The site on this target, an ATP-binding protein from Pseudomonadota, offered few large hydrophobic side chains for a binder to grip. Its two helical stretches and their neighbouring loops mixed small residues, mostly alanine and threonine, with charged and polar ones, so a binder had to cover modest nonpolar patches while accommodating the polar groups between them.

Target sequence: MNIQIADITLHIDESLDAENRARIETAIRAVDGVVSVHAQTDRPHLMIVGYNPEKTSSAAILEAATAQGIHAELIGL

Starting nanobody (VHH) sequence: EVQLVESGGGLVQAGGSLGLSCSASGLTSSYISMGWYRQAPGKQREFVARIFSGLPPYYADTVKGRFTISRDNAKNTVYLQMNSLKPEDTAVYYCSSLTRSGRSYWGQGTLVTVSS

A model of the two together, with the target as the first chain:
């Protein structure tokens, strides 16, 4: 059985240093159903999140990020 | 159902200290992080501090160096030690938690009043 994986992109308003980026990534990865979090050094305001939509949602992923005290929004694929 | 209960609020003079605690109950899943927000009258709720496993705590710039967040994982309790309090710190302080389902929970709040 193939697992369906959806991708979304988070845009983070703040300019995060490495410690705060790691904090956000850790919070997102801890959500059940998230399979990957990817941030490129040349796109520091973006995080690409892969997730299993049967286990979680884009709204839950956004909340995991914003609960850390930063401002973020989803942008589509 | 998860319930968060804040305690420790009250009246304190400027320059003083106050400790808040937040206990979580009814939880069937692990928290990723717990933290504090505050809302002063007529203002938007603002972030204060958050703590989660394996990383240093994060603080809003306005409280950094004065407030310390700590966590007792065995008790599912988070604490906020507030030192060098200012009248601007007057607010209702809310405890918040993030669970592995990606859902945030909030307490009902505890009032902190800092008089000059």
């Amino acid at each position: 059985m193939n697992i369906q994986i959806a991708d979304i992109t988070l845009h983070i308003d703040e300019s995060l240093d490495a410690e705060n980026r790691a904090r956000i990534e850790t919070a997102i990865r801890a959500v059940d159903g998230v399979v990957s979090v990817h941030a490129q050094t040349d796109r520091p305001h973006l995080m690409i999140v892969g997730y299993n939509p049967e286990k979680t949602s884009s709204a839950a992923i956004l909340e995991a990020a914003t609960a850390q005290g930063i401002h973020a929004e989803l942008i589509g694929l | 159902e998860v319930q968060l209960v804040e305690s420790g609020g009250g009246l304190v003079q400027a320059g003083g200290s106050l400790g808040l605690s937040c206990s979580a109950s009814g939880l069937t899943s692990s928290y990723i992080s717990m933290g504090w927000y505050r809302q002063a009258p007529g203002k938007q709720r603002e972030f204060v501090a958050r703590i989660f496993s394996g990383l240093p705590p994060y603080y809003a710039d306005t409280v950094k160096g004065r407030f310390t967040i700590s966590r007792d994982n065995a008790k599912n309790t988070v604490y906020l030690q507030m030192n060098s309090l200012k009248p601007e710190d007057t607010a209702v302080y809310y405890c918040s938690s993030l669970t592995r389902s990606g859902r945030s929970y909030w307490g009902q709040g505890t009032l902190v009043t800092v008089s000059s």

Nothing was measured in the laboratory; all structures and outcomes were computed predictions. Residues were numbered sequentially along each chain, without an antibody numbering scheme.

In the starting model, the binder's CDR2 lay along target Glu19, Asn20 and Arg23, while CDR3 met target Glu63, Ala64 and Ala67 and the loop residue Asp32. CDR1 spanned both helical stretches, and framework residues Tyr37 and Phe47 reached target Ala67 and Gly69, respectively. Each trial made one mutation in the baseline, meaning the best binder so far, and was compared with it.

## Trial 1: L55Y

Leu55 in CDR2 rested against target Arg23. With tyrosine in its place, the modelled interaction became much weaker, and leucine was kept. The variant could not be placed reliably on the target, leaving no contacts from which to infer a cause.

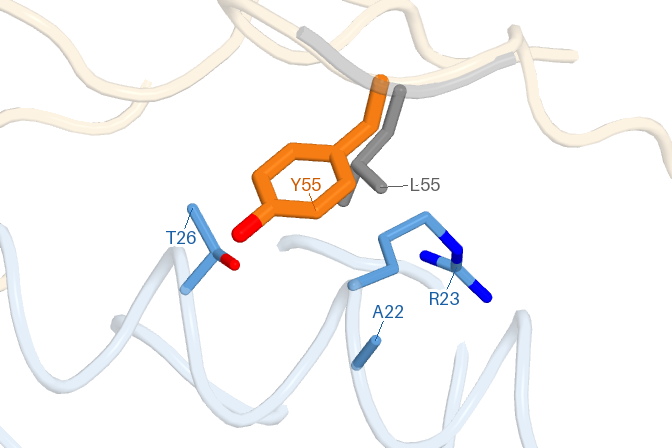
L55Y overlaid on the earlier pose, with the old side chain in gray, the new one in orange, and target Ala22, Arg23 and Thr26 in blue. The close-ups each come from a single predicted structure, whose polar contacts are dashed; the text goes by what most predictions agree on, which may be fewer bonds.

## Trial 2: R50V

Arg50 in CDR2 hydrogen-bonded to the backbone of target Ala67 and lay against Ala67 and Gln68. The valine variant outperformed the starting design by a wide margin in silico and became the baseline. Val50 touched only Gln68. Binder Phe52 exchanged target Gln68 for Thr26, Leu98 gained contact with target Glu63, and Tyr37 lost its bond to Ala67. A compact, neutral side chain probably let the surfaces settle together without burying a charge near target Arg23.

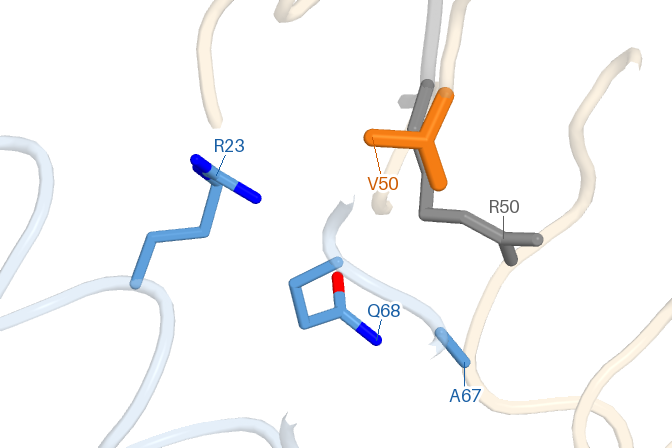
R50V with target Arg23, Ala67 and Gln68.

## Trial 3: S101D

Ser101 in CDR3 only grazed target Val31, Thr56 and Ala60. Aspartate left the modelled interaction essentially unchanged and was not adopted. Asp101 still skimmed Val31 and Ala60, suggesting a position too peripheral for the added charge to matter.

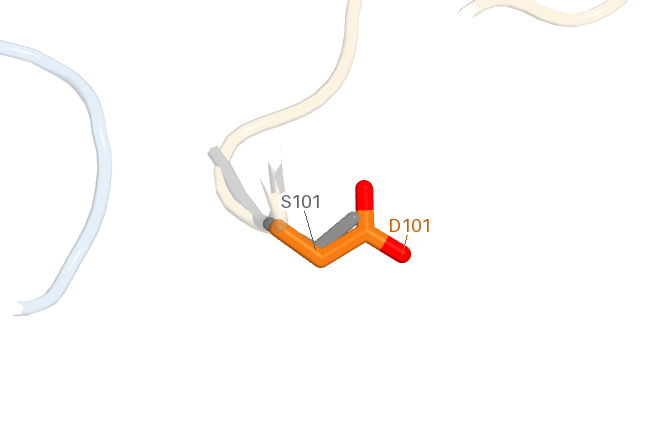
S101D, with no target residue near enough to be drawn.

## Trial 4: L98D

Leu98 in CDR3 covered target Glu63, Ala64 and Ala67. The aspartate variant underperformed severely in silico and was discarded. No dependable binding geometry emerged. The mutation plausibly stripped nonpolar cover from the two alanines while bringing a negative charge close to Glu63.

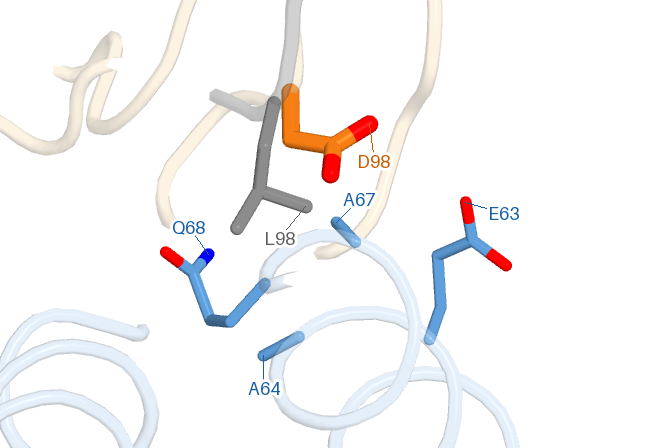
L98D overlaid on the earlier pose, beside target Glu63, Ala64, Ala67 and Gln68.

## Trial 5: P56Y

Pro56 in CDR2 contacted target Glu19. Substituting tyrosine made the modelled interaction far weaker, so proline stayed. The arrangement of the complex was too uncertain to assign contacts, although the large ring may have been difficult to fit at this edge of the site.

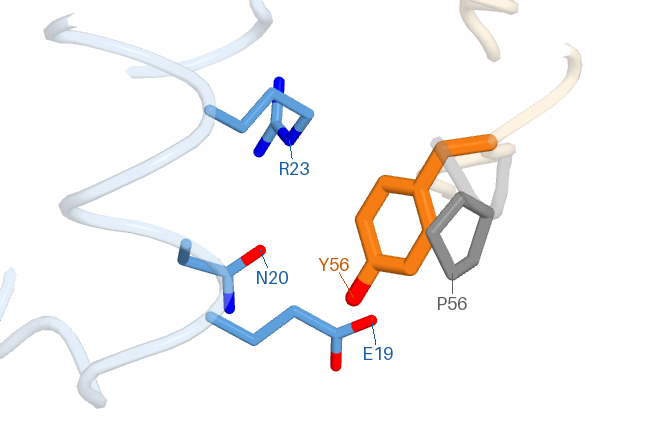
P56Y overlaid on the earlier pose, near target Glu19, Asn20 and Arg23.

## Trial 6: S33G

Ser33 in CDR1 formed a hydrogen bond with target Gln68. The glycine variant greatly underperformed the baseline in silico and was dropped. Gly33 made no persistent contact, binder Phe52 moved from target Thr26 back to Gln68, and Leu98 lost target Glu63. Removing the hydroxyl and loosening the backbone may together have unsettled the surrounding packing.

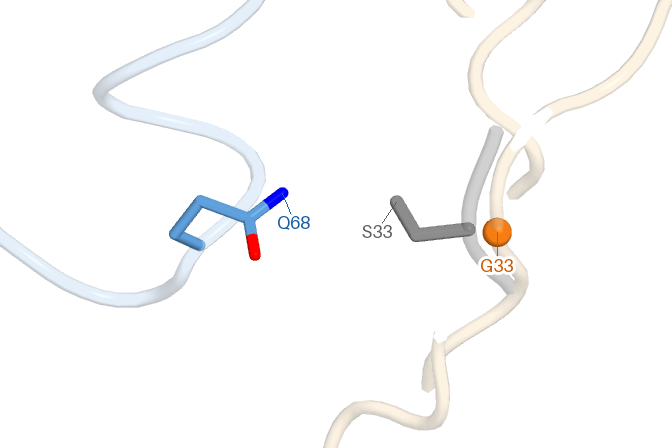
S33G with target Gln68.

## Trial 7: P56H

Pro56, the CDR2 residue against target Glu19, was next changed to histidine. The variant performed on a par with the baseline in silico and was not retained. His56 had no lasting target contact. Binder Tyr37 switched its hydrogen bond from the backbone of target Thr66 to that of Ala67 and touched Gln68, while Phe47 reached target Arg23. Binder Ile32 lost Ala27, and Ser33 lost its bond to Gln68. These gains and losses apparently balanced.

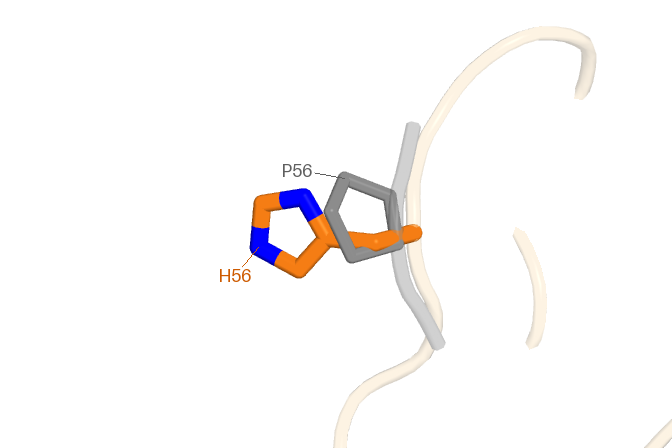
P56H with the old binder overlaid on the new pose and no target residue within drawing range.

## Trial 8: R100Y

Arg100 in CDR3 hydrogen-bonded to the backbone of target Ala30, lay against Asp32 and shared a backbone-to-backbone hydrogen bond with it. The modelled interaction became weaker with tyrosine, and arginine remained. Tyr100 preserved the backbone bond to Asp32 but only leaned on Ala30. A broad, rigid ring may have suited this loop less well than a more flexible side chain.

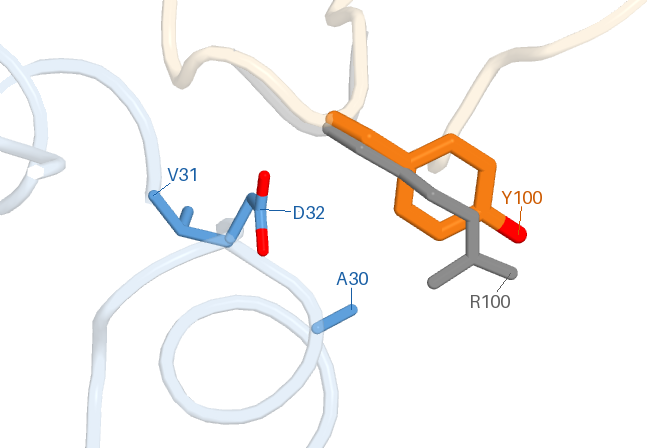
R100Y with target Ala30, Val31 and Asp32.

## Trial 9: S33D

Aspartate replaced Ser33, the CDR1 hydrogen-bond partner of target Gln68. A much weaker modelled interaction resulted, and the baseline stood. The variant had no well-defined position on the target. A carboxylate was probably costly to remove from water and fit into the space occupied by a small, neutral hydroxyl.

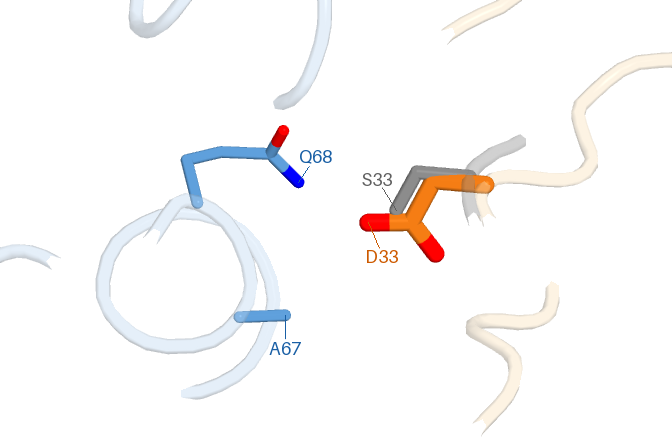
S33D overlaid on the earlier pose, next to target Ala67 and Gln68.

## Trial 10: S104K

Ser104 in CDR3 both touched and hydrogen-bonded to target Glu63. In silico, the lysine variant underperformed by a large margin and was set aside. Lys104 formed a salt bridge with Glu63 and reached target Ala67, but binder Leu98 lost its contact with Glu63. The long side chain may have intruded on the patch covered by Leu98, at a cost that charge pairing did not repay.

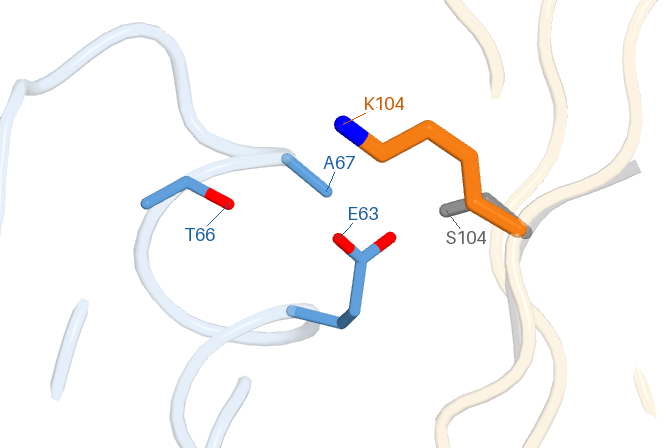
S104K with target Glu63, Thr66 and Ala67.

## Trial 11: Y31I

Tyr31 in CDR1 had no consistent contact with the target. Isoleucine made the modelled interaction stronger, and Y31I joined R50V in the baseline. Ile31 did not steadily touch the target either, so contacts did not explain the gain. An indirect effect on the loop carrying binder Ile32 and Ser33 was one possibility.

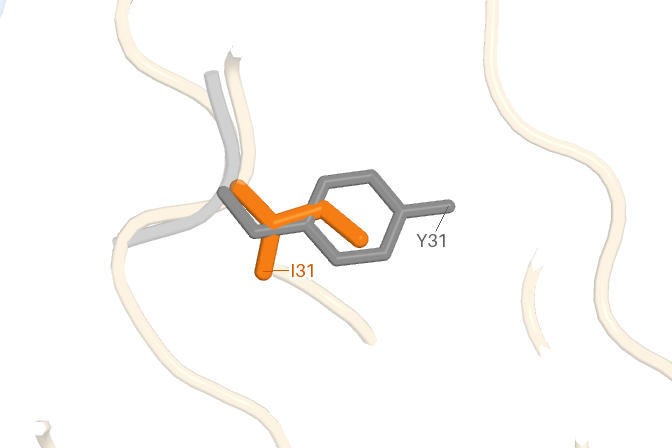
Y31I, with no target residue close enough to appear.

## Trial 12: S33K

Ser33 in CDR1, still hydrogen-bonded to target Gln68, was mutated to lysine. This variant heavily underperformed the updated baseline in silico and was not kept. Its placement on the target was unreliable, and a long, charged side chain probably could not be accommodated so close to the helix.

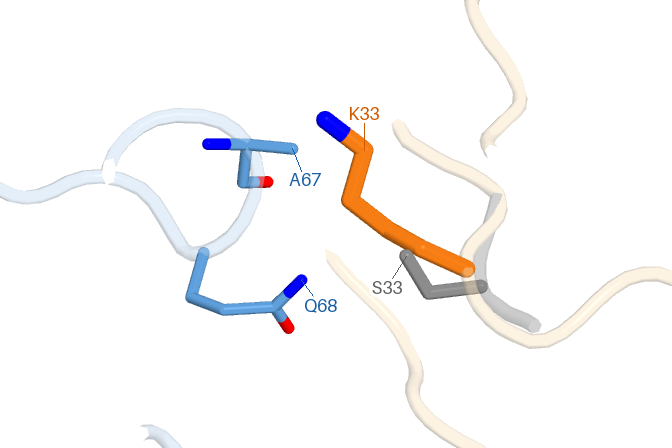
S33K overlaid on the earlier pose, beside target Ala67 and Gln68.

## Trial 13: L55Y

Leu55 in CDR2, resting on target Arg23, was again replaced by tyrosine, now in a binder carrying R50V and Y31I. The modelled interaction grew stronger, and the mutation was carried forward. Tyr55 spread across target Ala22, Arg23 and Thr26 and hydrogen-bonded to Thr26, while binder Phe52 gained packing against Arg23 relative to the baseline. Broader coverage of the helix likely helped. The contrast with trial 1 implied that the benefit depended on one or both of the intervening mutations.

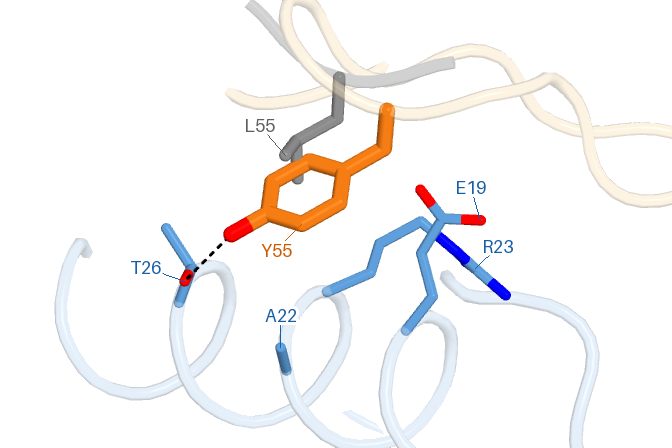
L55Y with target Glu19, Ala22, Arg23 and Thr26.

## Trial 14: Y55F

Tyr55 in CDR2 covered target Ala22, Arg23 and Thr26 and was hydrogen-bonded to the last. Removing its hydroxyl made little difference to the modelled interaction, and tyrosine stayed in the baseline. Phe55 retained all three packing contacts without the hydrogen bond, which suggested that the aromatic ring supplied most of the benefit.

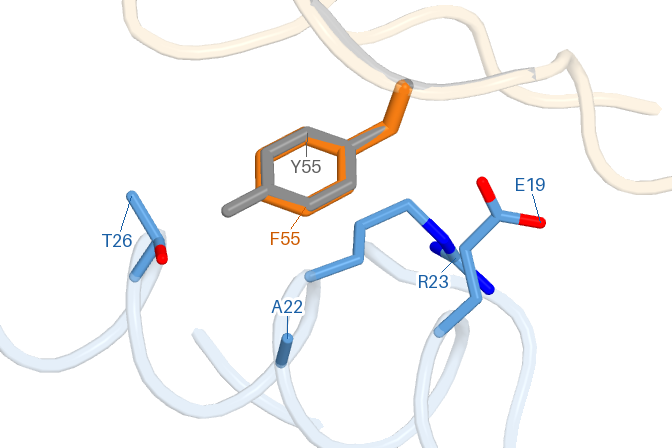
Y55F with target Glu19, Ala22, Arg23 and Thr26.

## Trial 15: P56S

Serine was substituted for Pro56, which sat against target Glu19 in the CDR2 loop. The two designs were comparable in silico, so proline was retained. Ser56 hydrogen-bonded to Glu19 through both its backbone and its side chain. These bonds may have gained little over bonds to water, or merely offset the loss of proline's rigidity.

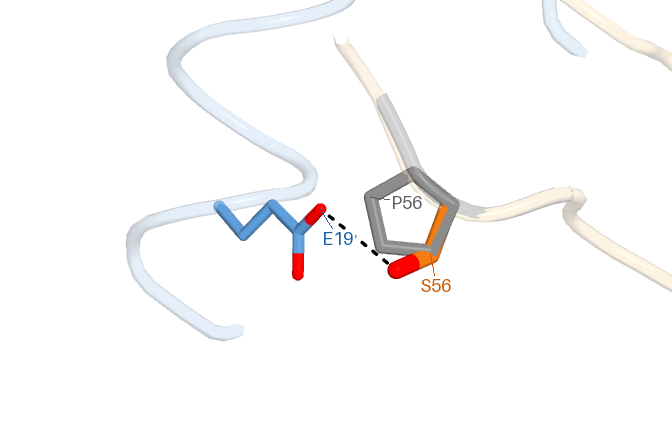
P56S with target Glu19.

## Trial 16: Y58W

Tyr58 in CDR2 lay across target Asn20, Arg23, Gly69 and Ile70. With tryptophan, the modelled interaction held about level, and the baseline was unchanged. Trp58 kept those contacts, reached target Leu16 and hydrogen-bonded to the Gly69 backbone. The extra contacts brought no evident advantage, perhaps because tyrosine already covered the useful surface.

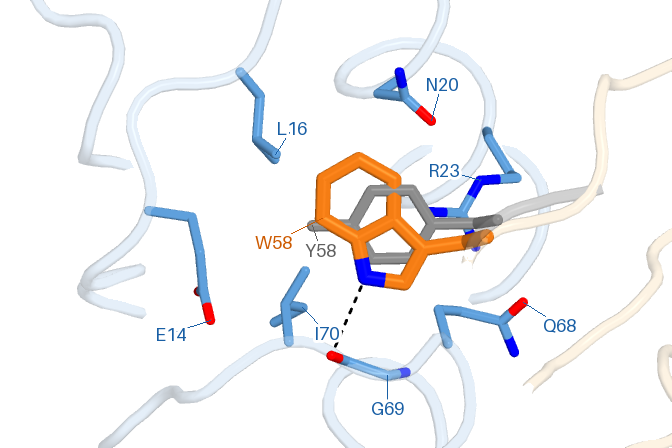
Y58W among target residues including Leu16, Asn20, Arg23, Gly69 and Ile70.

## Trial 17: S33R

Arginine was introduced in CDR1 in place of Ser33, which hydrogen-bonded to target Gln68. The modelled interaction weakened sharply, and the mutation was rejected. No trustworthy complex was obtained. Together with the glycine, aspartate and lysine results, this pointed to a confined position suited to a small, uncharged, polar side chain.

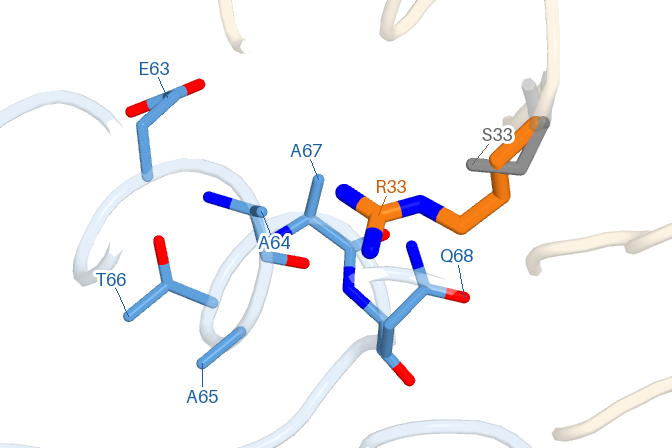
S33R overlaid on the earlier pose, alongside target residues Glu63 through Gln68.

## Trial 18: F52W

Phe52 in CDR2 sat against target Arg23, Thr26 and Ala27. The tryptophan variant underperformed in silico and was not adopted. Trp52 touched the same three residues, so the contacts gave no clear explanation. The larger ring may have fitted less comfortably while reaching nothing new.

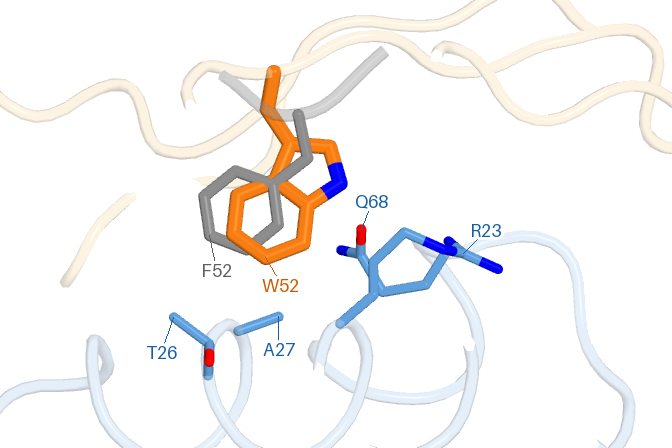
F52W with target Arg23, Thr26, Ala27 and Gln68.

## Trial 19: R100L

In this baseline, Arg100 in CDR3 hydrogen-bonded to the backbone of target Ala30 and engaged Asp32 through packing, a salt bridge and a backbone-to-backbone bond. Leucine roughly matched it in silico, and arginine was kept. Leu100 rested on Ala30 and preserved the backbone bond to Asp32, while binder Tyr37 gained a hydrogen bond to the backbone of target Thr66. The positive charge therefore appeared dispensable, and the earlier loss with tyrosine may have reflected shape, although the baselines differed.

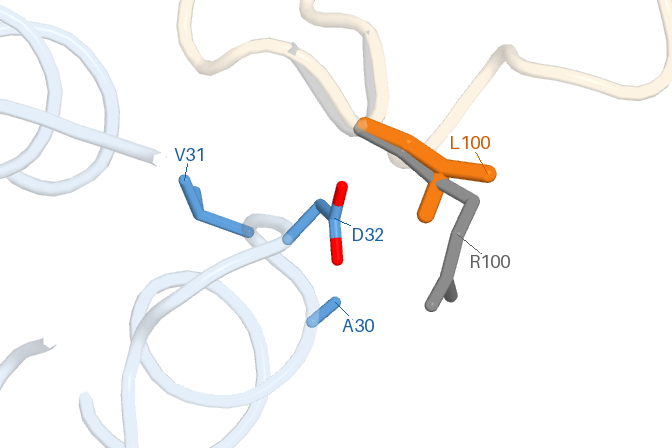
R100L with target Ala30, Val31 and Asp32.

## Final design and preferences of the site

The best design carried Y31I, R50V and L55Y. It far outperformed the starting nanobody in silico, and its interface was predicted with confidence.

Final sequence: EVQLVESGGGLVQAGGSLGLSCSASGLTSSIISMGWYRQAPGKQREFVAVIFSGYPPYYADTVKGRFTISRDNAKNTVYLQMNSLKPEDTAVYYCSSLTRSGRSYWGQGTLVTVSS

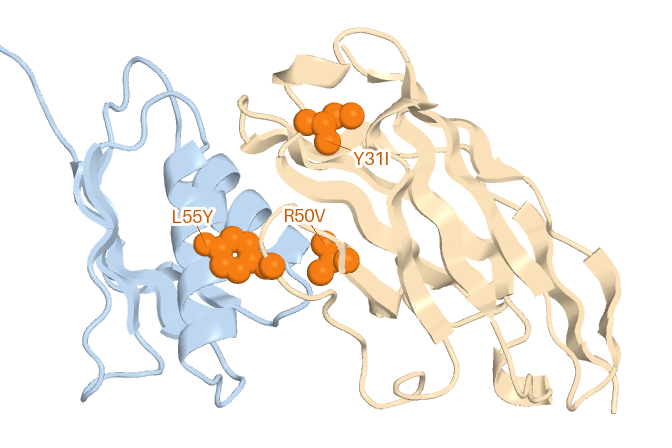
The final complex, with the target in pale blue, the binder in pale orange and the side chains changed by Y31I, R50V and L55Y as orange spheres.

The predictions favored aromatic cover around target Arg23, supplied by binder Phe52, by tyrosine or phenylalanine at 55, and by tyrosine or tryptophan at 58. The ring at 55 helped only once Val50 and the non-contacting Ile31 were present. Around target Gln68, small neutral side chains were preferred, namely serine at binder position 33 and valine at 50. Nonpolar Leu98 and compact, polar Ser104 suited the target surface from Glu63 to Ala67. Binder position 100 paired with target Asp32 through its backbone and accepted arginine or leucine. Binder Ile32 and Phe47 also made contact but were not varied.

The predictions disfavored the charged residues examined at binder positions 33, 50, 98 and 104, along with glycine at 33, tryptophan at 52 and tyrosine at 56 or 100. Added hydrogen bonds or salt bridges were no assurance of a stronger modelled interaction, which appeared to depend more on neutral side chains sized to the surface they faced.